# Side-chain replacements in a minibinder against a DUF3943 protein

The target is a DUF3943 domain-containing protein from Bacteroidales.

Target sequence: MSTRQSVLLALILFPALPVNAQYFRDPNHLVHHSEKSFGNKLIRGSAYSLGYNAVIMTTLILSPESISQWDRKEVFKGAAMKEQYLLTFTTPPVKDHDLFLVNYVGHPYQGSFYYNAVRSQGAPIWQSSVFTLIHSLLWEYVWEGGLEQPSIQDLIVTPLGGIIVGELTHRAALAMGRNGFKWYEIILTCILNPAFAINNGFRRPVCAGN

Starting binder sequence: SEEEAYAPLRMSLFAQIMSALARLASTSERAPGGNPELDEQLNEIMKELGVLFTKFIIAAYMNFLAEEKEDKEDEDDN

Modelled complex:
Amino acid sequence: MSTRQSVLLALILFPALPVNAQYFRDPNHLVHHSEKSFGNKLIRGSAYSLGYNAVIMTTLILSPESISQWDRKEVFKGAAMKEQYLLTFTTPPVKDHDLFLVNYVGHPYQGSFYYNAVRSQGAPIWQSSVFTLIHSLLWEYVWEGGLEQPSIQDLIVTPLGGIIVGELTHRAALAMGRNGFKWYEIILTCILNPAFAINNGFRRPVCAGN
Amino acid sequence: SEEEAYAPLRMSLFAQIMSALARLASTSERAPGGNPELDEQLNEIMKELGVLFTKFIIAAYMNFLAEEKEDKEDEDDN
């Protein structure tokens, strides 16, 4: 199977993932937030995701240029940012030359935060997946859109990796807290699933499948 | 060209995504306490976003492949 065929197959299967997930029983559905409407969960999840993006952007601005890949003196000029936004929306995404750890650790971790921003509020897998897709797109085209051309790898890796890692870290947080969180499980949850920690703290999780 | 065919589609899909996001935000603000009818409307918008995102990524990937082919042709000519 060629690389093109594999990517096309993944893109064809992408829209089916959220729809098919709604037909499965979800024993990992938290009920702590059952009194909140879906709209309230989205607003709260979006606020945390936008704040998370601000933290990431600030960290990249303050980090060495070898990490961000930006010439900070040039890319934050208003004329340069306007020109880059025009390119971002008028030309195709490009092949990414970022560090391996950024592409295959950083971006899936970033995507997992978007996922758990609503998943850890009791959203079903399909809603959490769509939320991840949207915030990944906003990161590439809006947050970074004035600084660099969107990456084709990041448009695929962040949302897909974020969904997979996000559900794994959600279930890991549930498993760690099943009988109450031990001190090391609190630390692990803060590292692996900070969105869960923000939304739930470290009380014992209660799921619909229990 | 293939690039010309996919670029207008990509821009149109992005505009539709932003419109759907605006509707999602507006609908979420109307009933902070929520109700089943508004929750259903929000779910339908979320499904629309999933479809629009998928179409956008396909268009972006096809644009990327078209530009990659063009770059290789230029390299061979040089």
């Amino acid at each position: 199977m060629s690389t093109r065929q594999s990517v096309l197959l993944a893109l064809i299967l992408f829209p089916a993932l959220p729809v098919n997930a709604q037909y499965f029983r979800d024993p990992n559905h938290l009920v702590h937030h059952s009194e909140k409407s879906f709209g309230n969960k989205l607003i709260r999840g979006s606020a945390y995701s936008l704040g998370y993006n601000a933290v990431i952007m600030t960290t990249l601005i303050l980090s060495p240029e070898s990490i961000s890949q930006w010439d900070r003196k040039e890319v934050f000029k208003g004329a340069a940012m306007k020109e880059q936004y025009l390119l971002t929306f008028t030309t195709p995404p490009v092949k990414d030359h970022d560090l391996f750890l950024v592409n295959y650790v950083g971006h899936p971790y970033q995507g997992s935060f978007y996922y758990n921003a609503v998943r850890s509020q009791g959203a079903p897998i399909w809603q959490s997946s769509v939320f991840t897709l949207i915030h990944s797109l906003l990161w590439e085209y809006v947050w970074e859109g004035g600084l660099e051309q969107p990456s084709i790898q990041d448009l695929i890796v962040t949302p897909l990796g974020g969904i997979i890692v996000g559900e794994l870290t959600h279930r890991a947080a549930l498993a760690m807290g099943r009988n109450g969180f031990k001190w090391y499980e609190i630390i692990l949850t803060c590292i692996l699933n900070p969105a869960f920690a923000i939304n739930n703290g470290f009380r014992r999780p209660v799921c619909a499948g229990n | 060209s293939e690039e010309e065919a996919y670029a207008p589609l990509r821009m149109s899909l992005f505009a539709q995504i932003m419109s759907a996001l605006a509707r999602l935000a507006s609908t979420s603000e109307r009933a902070p306490g929520g109700n089943p009818e508004l929750d259903e409307q929000l779910n339908e918008i979320m499904k629309e976003l999933g479809v629009l995102f998928t179409k956008f990524i396909i268009a972006a990937y096809m644009n990327f492949l078209a530009e990659e082919k063009e770059d290789k042709e230029d390299e061979d000519d040089n």

All structures and binding outcomes here are computational estimates, and none has been measured.

## Along the binder's second helix

What does D39I do? The replacement is predicted to be deleterious, so the starting design remains the incumbent. Binder Asp39 only grazes target Ser37 and Phe38, and the isoleucine variant cannot be placed reliably on the target. Such faint contacts do not explain the loss.

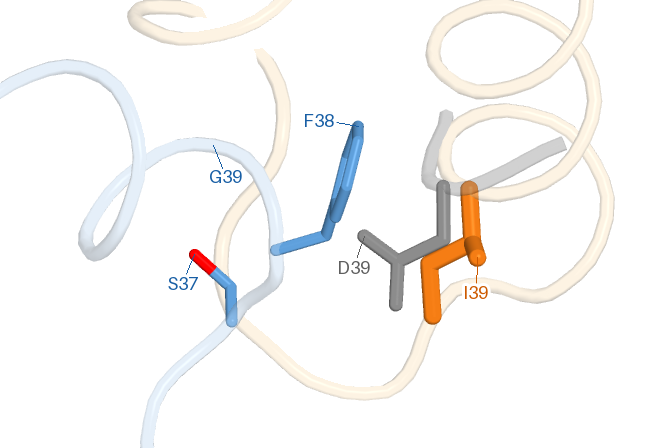
D39I beside target Ser37, Phe38 and Gly39, with the old side chain gray, the new one orange and target residues blue. Here and below, any dashes link polar atoms that lie close in one sampled model; a bond that most other predictions lack is treated as absent in the text.

How does N63I fare? It is predicted to bind worse than the incumbent. Binder Asn63 rests against Pro92 in a target loop. Isoleucine is nonpolar and branches close to the backbone, which may fit poorly here, but the variant's position is too uncertain to tell.

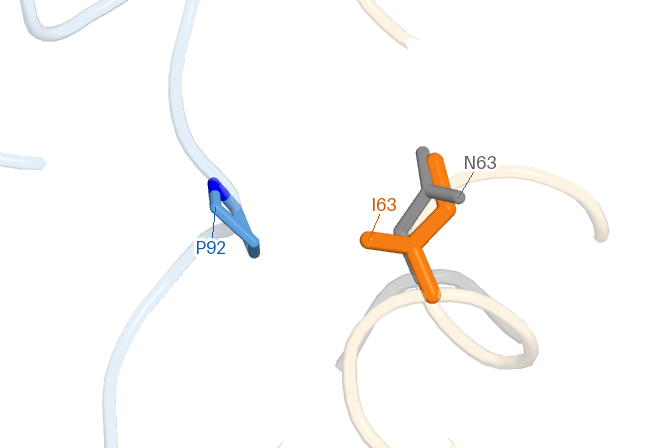
N63I next to target Pro92.

Does E75D make a difference? It is predicted to be neutral and is not kept. Near the binder's C-terminus, neither glutamate nor the shorter aspartate makes a lasting contact with the target, and the charge is unchanged.

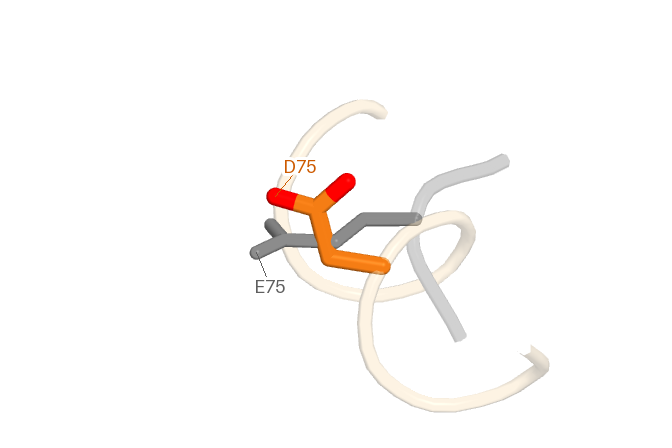
E75D, with no target residue near enough to draw.

What happens with M46S? It is computed to be strongly unfavorable. Binder Met46 nestles among target Phe38, Leu42, Trp126, Gln127 and Val130, bridging two helices. The variant has no dependable binding position, probably because small, polar serine cannot fill this largely hydrophobic pocket.

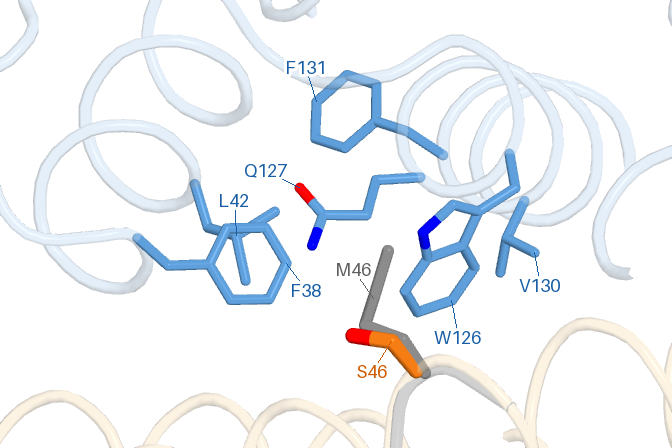
M46S overlaid on the earlier pose, among target Phe38, Leu42, Trp126, Gln127, Val130 and Phe131.

## Around target Ser37 to Ile43

What comes of I17K+L24M+L42H? The variant ranks far lower and has no trustworthy pose. In the incumbent, binder Ile17, Leu24 and Leu42 meet target Leu137, Leu42 and Phe38, respectively. Burying charged lysine and polar histidine against nonpolar partners is plausibly costly, though this trial cannot apportion the blame.

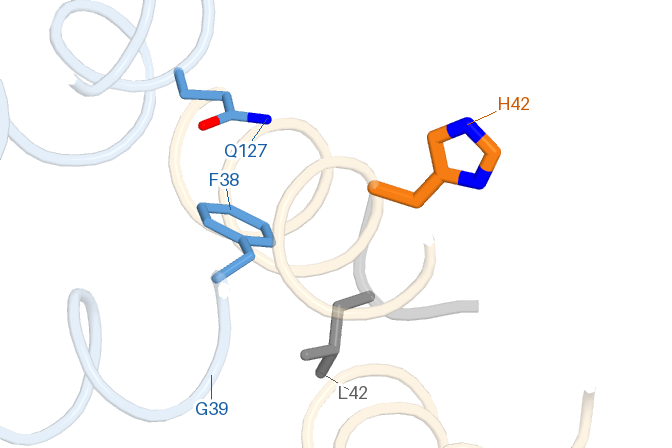
L42H overlaid on the earlier pose, near target Phe38, Gly39 and Gln127.

How does P32R compare? It is predicted to bind far better and becomes the incumbent. At the end of the binder's first helix, Pro32 makes backbone hydrogen bonds to target Ser37 and Asn40. Arg32 keeps the Ser37 bond and lies against target Ile43. Binder Ala31 also gains a backbone bond to Ser37, and binder Leu42 reaches target Leu42. Removing proline's rigid ring may let the helix end settle, while arginine's long stem adds packing.

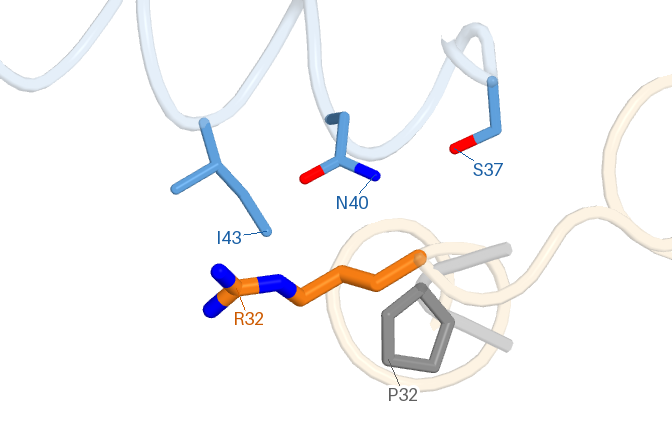
P32R with target Ser37, Asn40 and Ile43.

## Beside target Trp126 and Gln127

What is the effect of N43Y? It is expected to reduce affinity sharply. Binder Asn43 fits against target Phe38 and Trp126 and hydrogen-bonds to Gln127, whereas tyrosine only brushes all three. Its ring seems too bulky for the site.

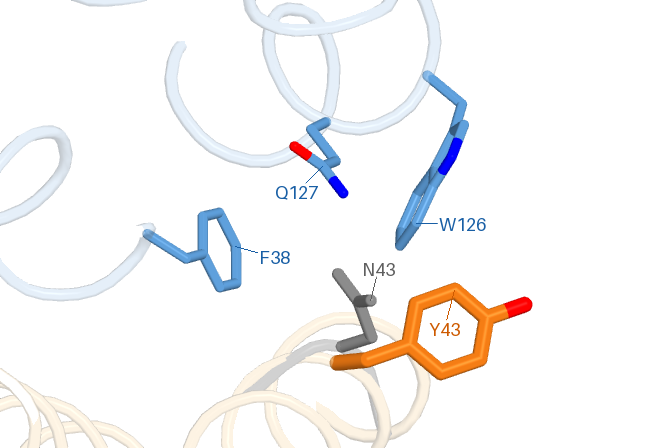
N43Y facing target Phe38, Trp126 and Gln127.

And E29D+R32K+N43Y? This combination ranks far lower than the incumbent, with no reliable placement. Binder Glu29 only skims target Ile43, while Arg32 engages both Ile43 and Ser37. Their replacements preserve charge, and N43Y alone could account for the drop, so their own effects remain unknown.

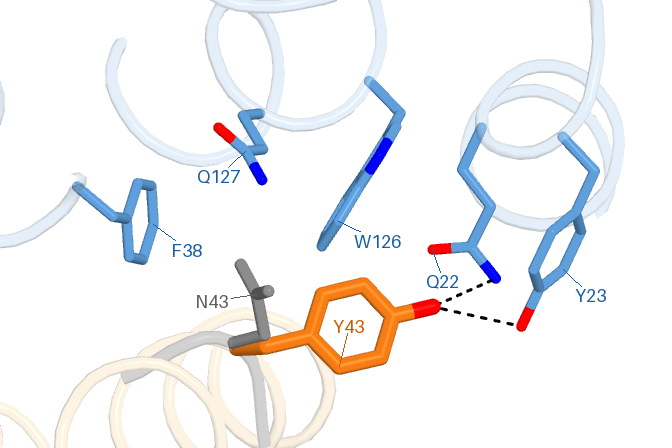
N43Y in the combined variant, with target Gln22, Tyr23, Phe38, Trp126 and Gln127.

What about N43D? It is computed to be unfavorable. Binder Asp43 retains the contact with target Trp126 and the hydrogen bond to Gln127, but loses Phe38. Since aspartate is about the size of asparagine, the likely problem is a negative charge beside aromatic rings.

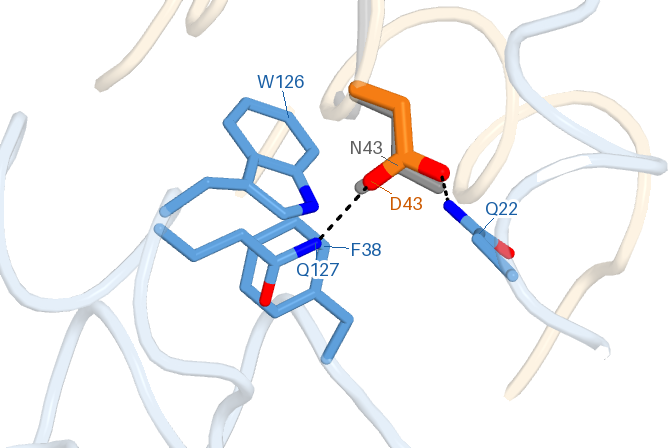
N43D with target Gln22, Phe38, Trp126 and Gln127.

## The central hydrophobic face and its flanks

Where does F53V rank? It ranks far higher and is carried forward. Binder Val53 touches target Leu133 and Leu137, just as phenylalanine does. Elsewhere, binder Ala7 gains target Thr90, binder Leu21 gains target Leu138, and binder Arg10 bonds to the backbone of target Thr91, although binder Met46 loses target Phe38. A smaller side chain may allow the first helix to sit closer.

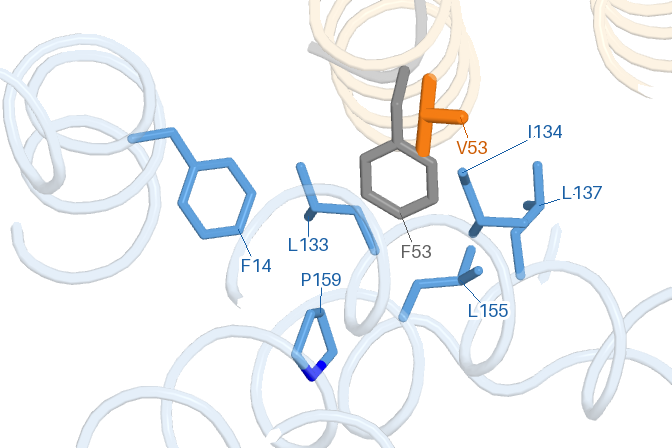
F53V amid target Phe14, Leu133, Ile134, Leu137, Leu155 and Pro159.

What follows from L24T+T54V+A60M? The set is predicted to be neutral, and the incumbent stays. Binder Thr24 largely gives up leucine's contact with target Leu42, Val54 remains marginal, and Met60 meets target Pro93 as alanine does. Binder Arg10 engages target Phe89 and Thr91 more fully, while binder Ala7, Arg32 and Met46 shed contacts. Gains and losses may cancel.

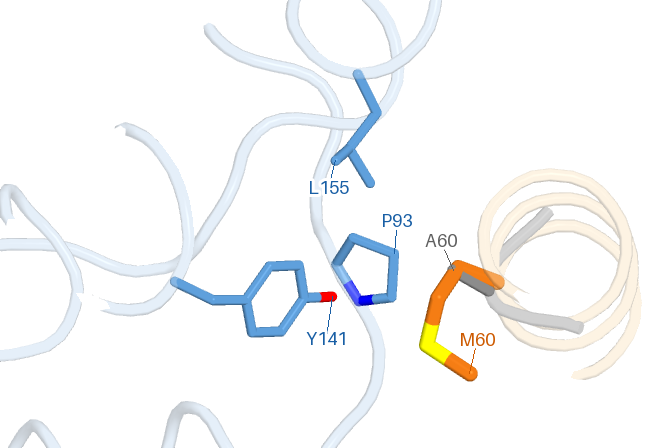
A60M near target Pro93, Tyr141 and Leu155.

Does S28A matter? Predicted binding is about the same, so serine stays. Either residue at binder position 28 sits against target Gly39 and Ile43, suggesting that the hydroxyl is dispensable. Farther away, binder Tyr61 loses target Leu8 and binder Glu68 loses a salt bridge to target Arg4, at no evident cost.

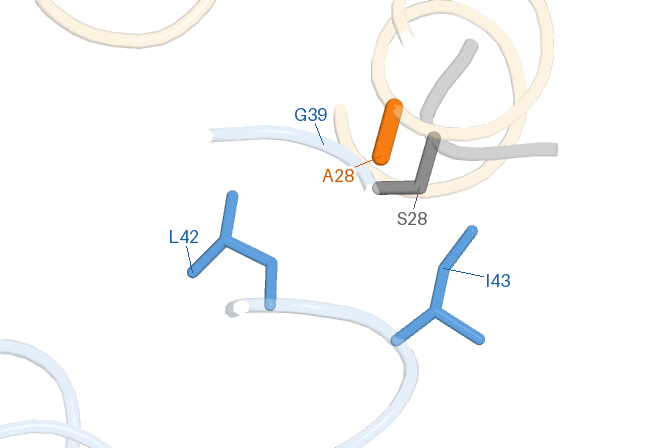
S28A against target Gly39, Leu42 and Ile43.

How does V53Y fare? It is predicted to be deleterious. Binder Tyr53 keeps target Leu133 and Leu137 and adds a hydrogen bond to the backbone of target Leu155. Binder Phe14 and Ile57 gain contacts too, while Phe64 loses target Pro93. As with phenylalanine, an aromatic ring may crowd this spot, outweighing the additions.

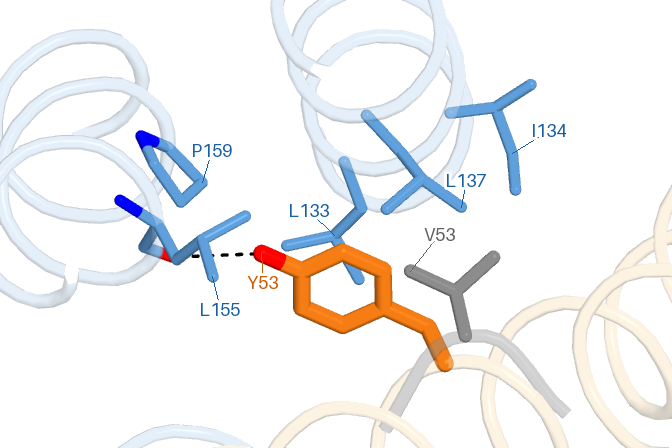
V53Y with target Leu133, Ile134, Leu137, Leu155 and Pro159.

What does E3V+V53I+E67K do? It is expected to enhance affinity, and all three replacements enter the incumbent. Binder Val3 reaches target Pro92, where glutamate has no stable contact, and Lys67 preserves its position's contact with that proline. Binder Ile53 adds target Ile134 to Leu133 and Leu137. Binder Phe14 also picks up target Leu137, and Met46 gains target Phe38 and Phe131. Fuller nonpolar packing is a reasonable explanation, but no single replacement can take the credit.

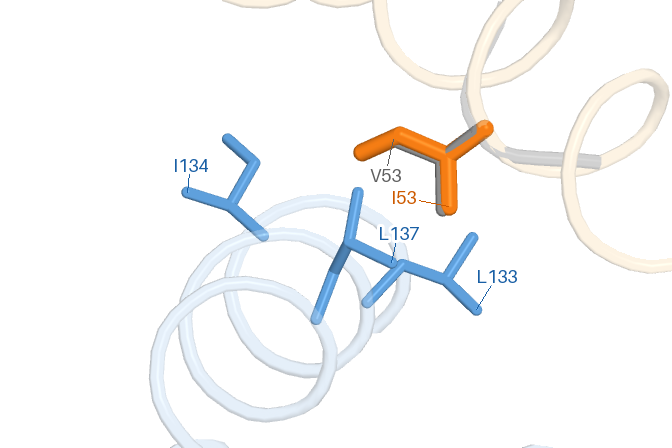
V53I against target Leu133, Ile134 and Leu137.

## Toward the two ends of the interface

What happens with N43I? It is predicted to be neutral, and asparagine is retained. Binder Ile43 keeps target Trp126 and trades the Gln127 hydrogen bond for contact with Phe38, while binder Met46 loses target Phe38 and Phe131. Taken with tyrosine and aspartate, this suggests that moderate size and lack of charge matter more than the hydrogen bond.

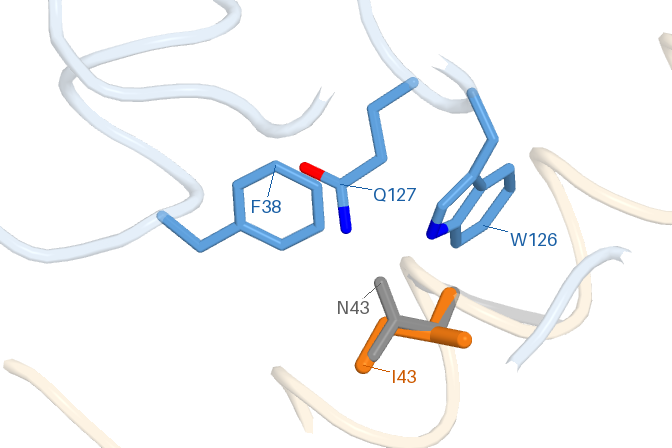
N43I with target Phe38, Trp126 and Gln127, the old binder overlaid on the new pose.

How does L24M+A31L+N63L compare? It is predicted to bind worse. Binder Met24 adds target Ile134, Leu31 adds target Gly39, and Leu63 still meets target Pro92. Despite further gains elsewhere, binder Val3, Ala7 and Phe14 lose target Pro92, Thr90 and Leu137, respectively. The first helix may have shifted, though the responsible replacement cannot be identified.

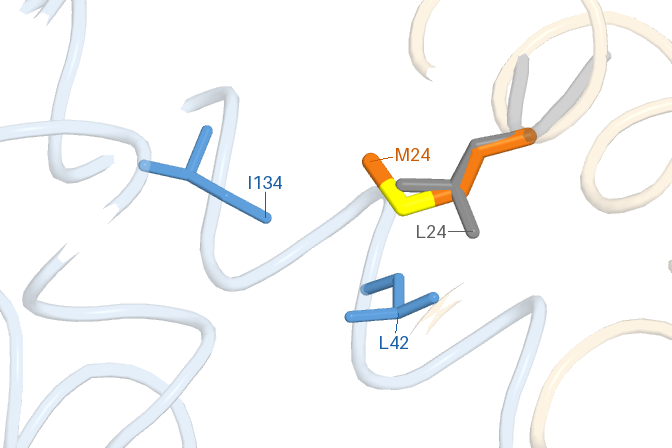
L24M with target Leu42 and Ile134, the old binder overlaid on the new pose.

What is the effect of R10A? It is computed to be unfavorable. Binder Arg10 hydrogen-bonds to the backbone of target Thr91, whereas alanine makes no persistent contact. Binder Val3, Leu21 and Phe64 also lose target Pro92, Leu138 and Pro93, respectively, so arginine may help hold the binder in register.

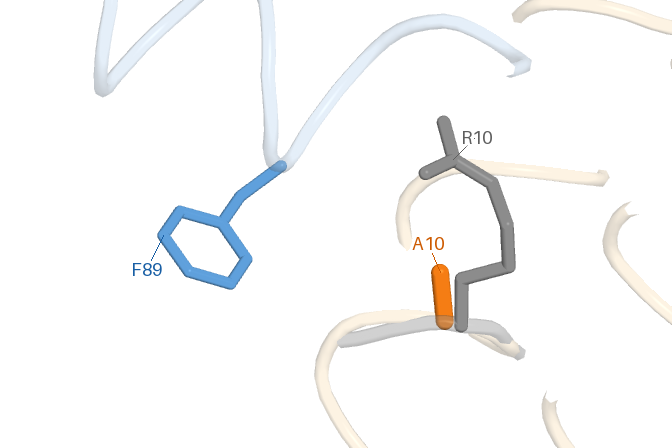
R10A near target Phe89, the old binder overlaid on the new pose.

## The whole interface

The best design carries E3V+P32R+F53I+E67K. It ranks far higher than the start, and its interface is predicted with confidence.

Final binder sequence: SEVEAYAPLRMSLFAQIMSALARLASTSERARGGNPELDEQLNEIMKELGVLITKFIIAAYMNFLAKEKEDKEDEDDN

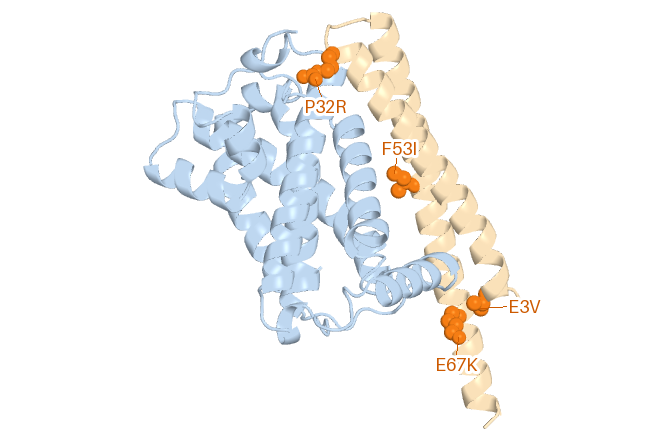
The final complex, with the target pale blue, the binder pale orange and side chains that differ from the start as orange spheres.

What does this target want from a binder? The predictions favor a nonpolar center, with binder Phe14, Ile17, Leu21, Leu49, Ile53 and Phe56 covering the target helix from Leu133 to Tyr141. Binder position 53 does best with a branched aliphatic side chain, and position 46 with a long hydrophobic one such as methionine.

At one end, the predictions favor arginine over proline at binder position 32, and accept serine or alanine at 28 and a medium-sized, uncharged residue at 43. At the other, they favor binder Arg10 bonding to the target backbone, with Val3, Asn63 and Phe64 lining the target loop from Pro92 to Lys95.

They disfavor aromatic rings at binder position 53, tyrosine or aspartate at 43, small side chains at 10 and 46, isoleucine at 39 or 63 and, less certainly, charged or polar residues at 17 and 42. Extra contacts alone do not guarantee better predicted binding.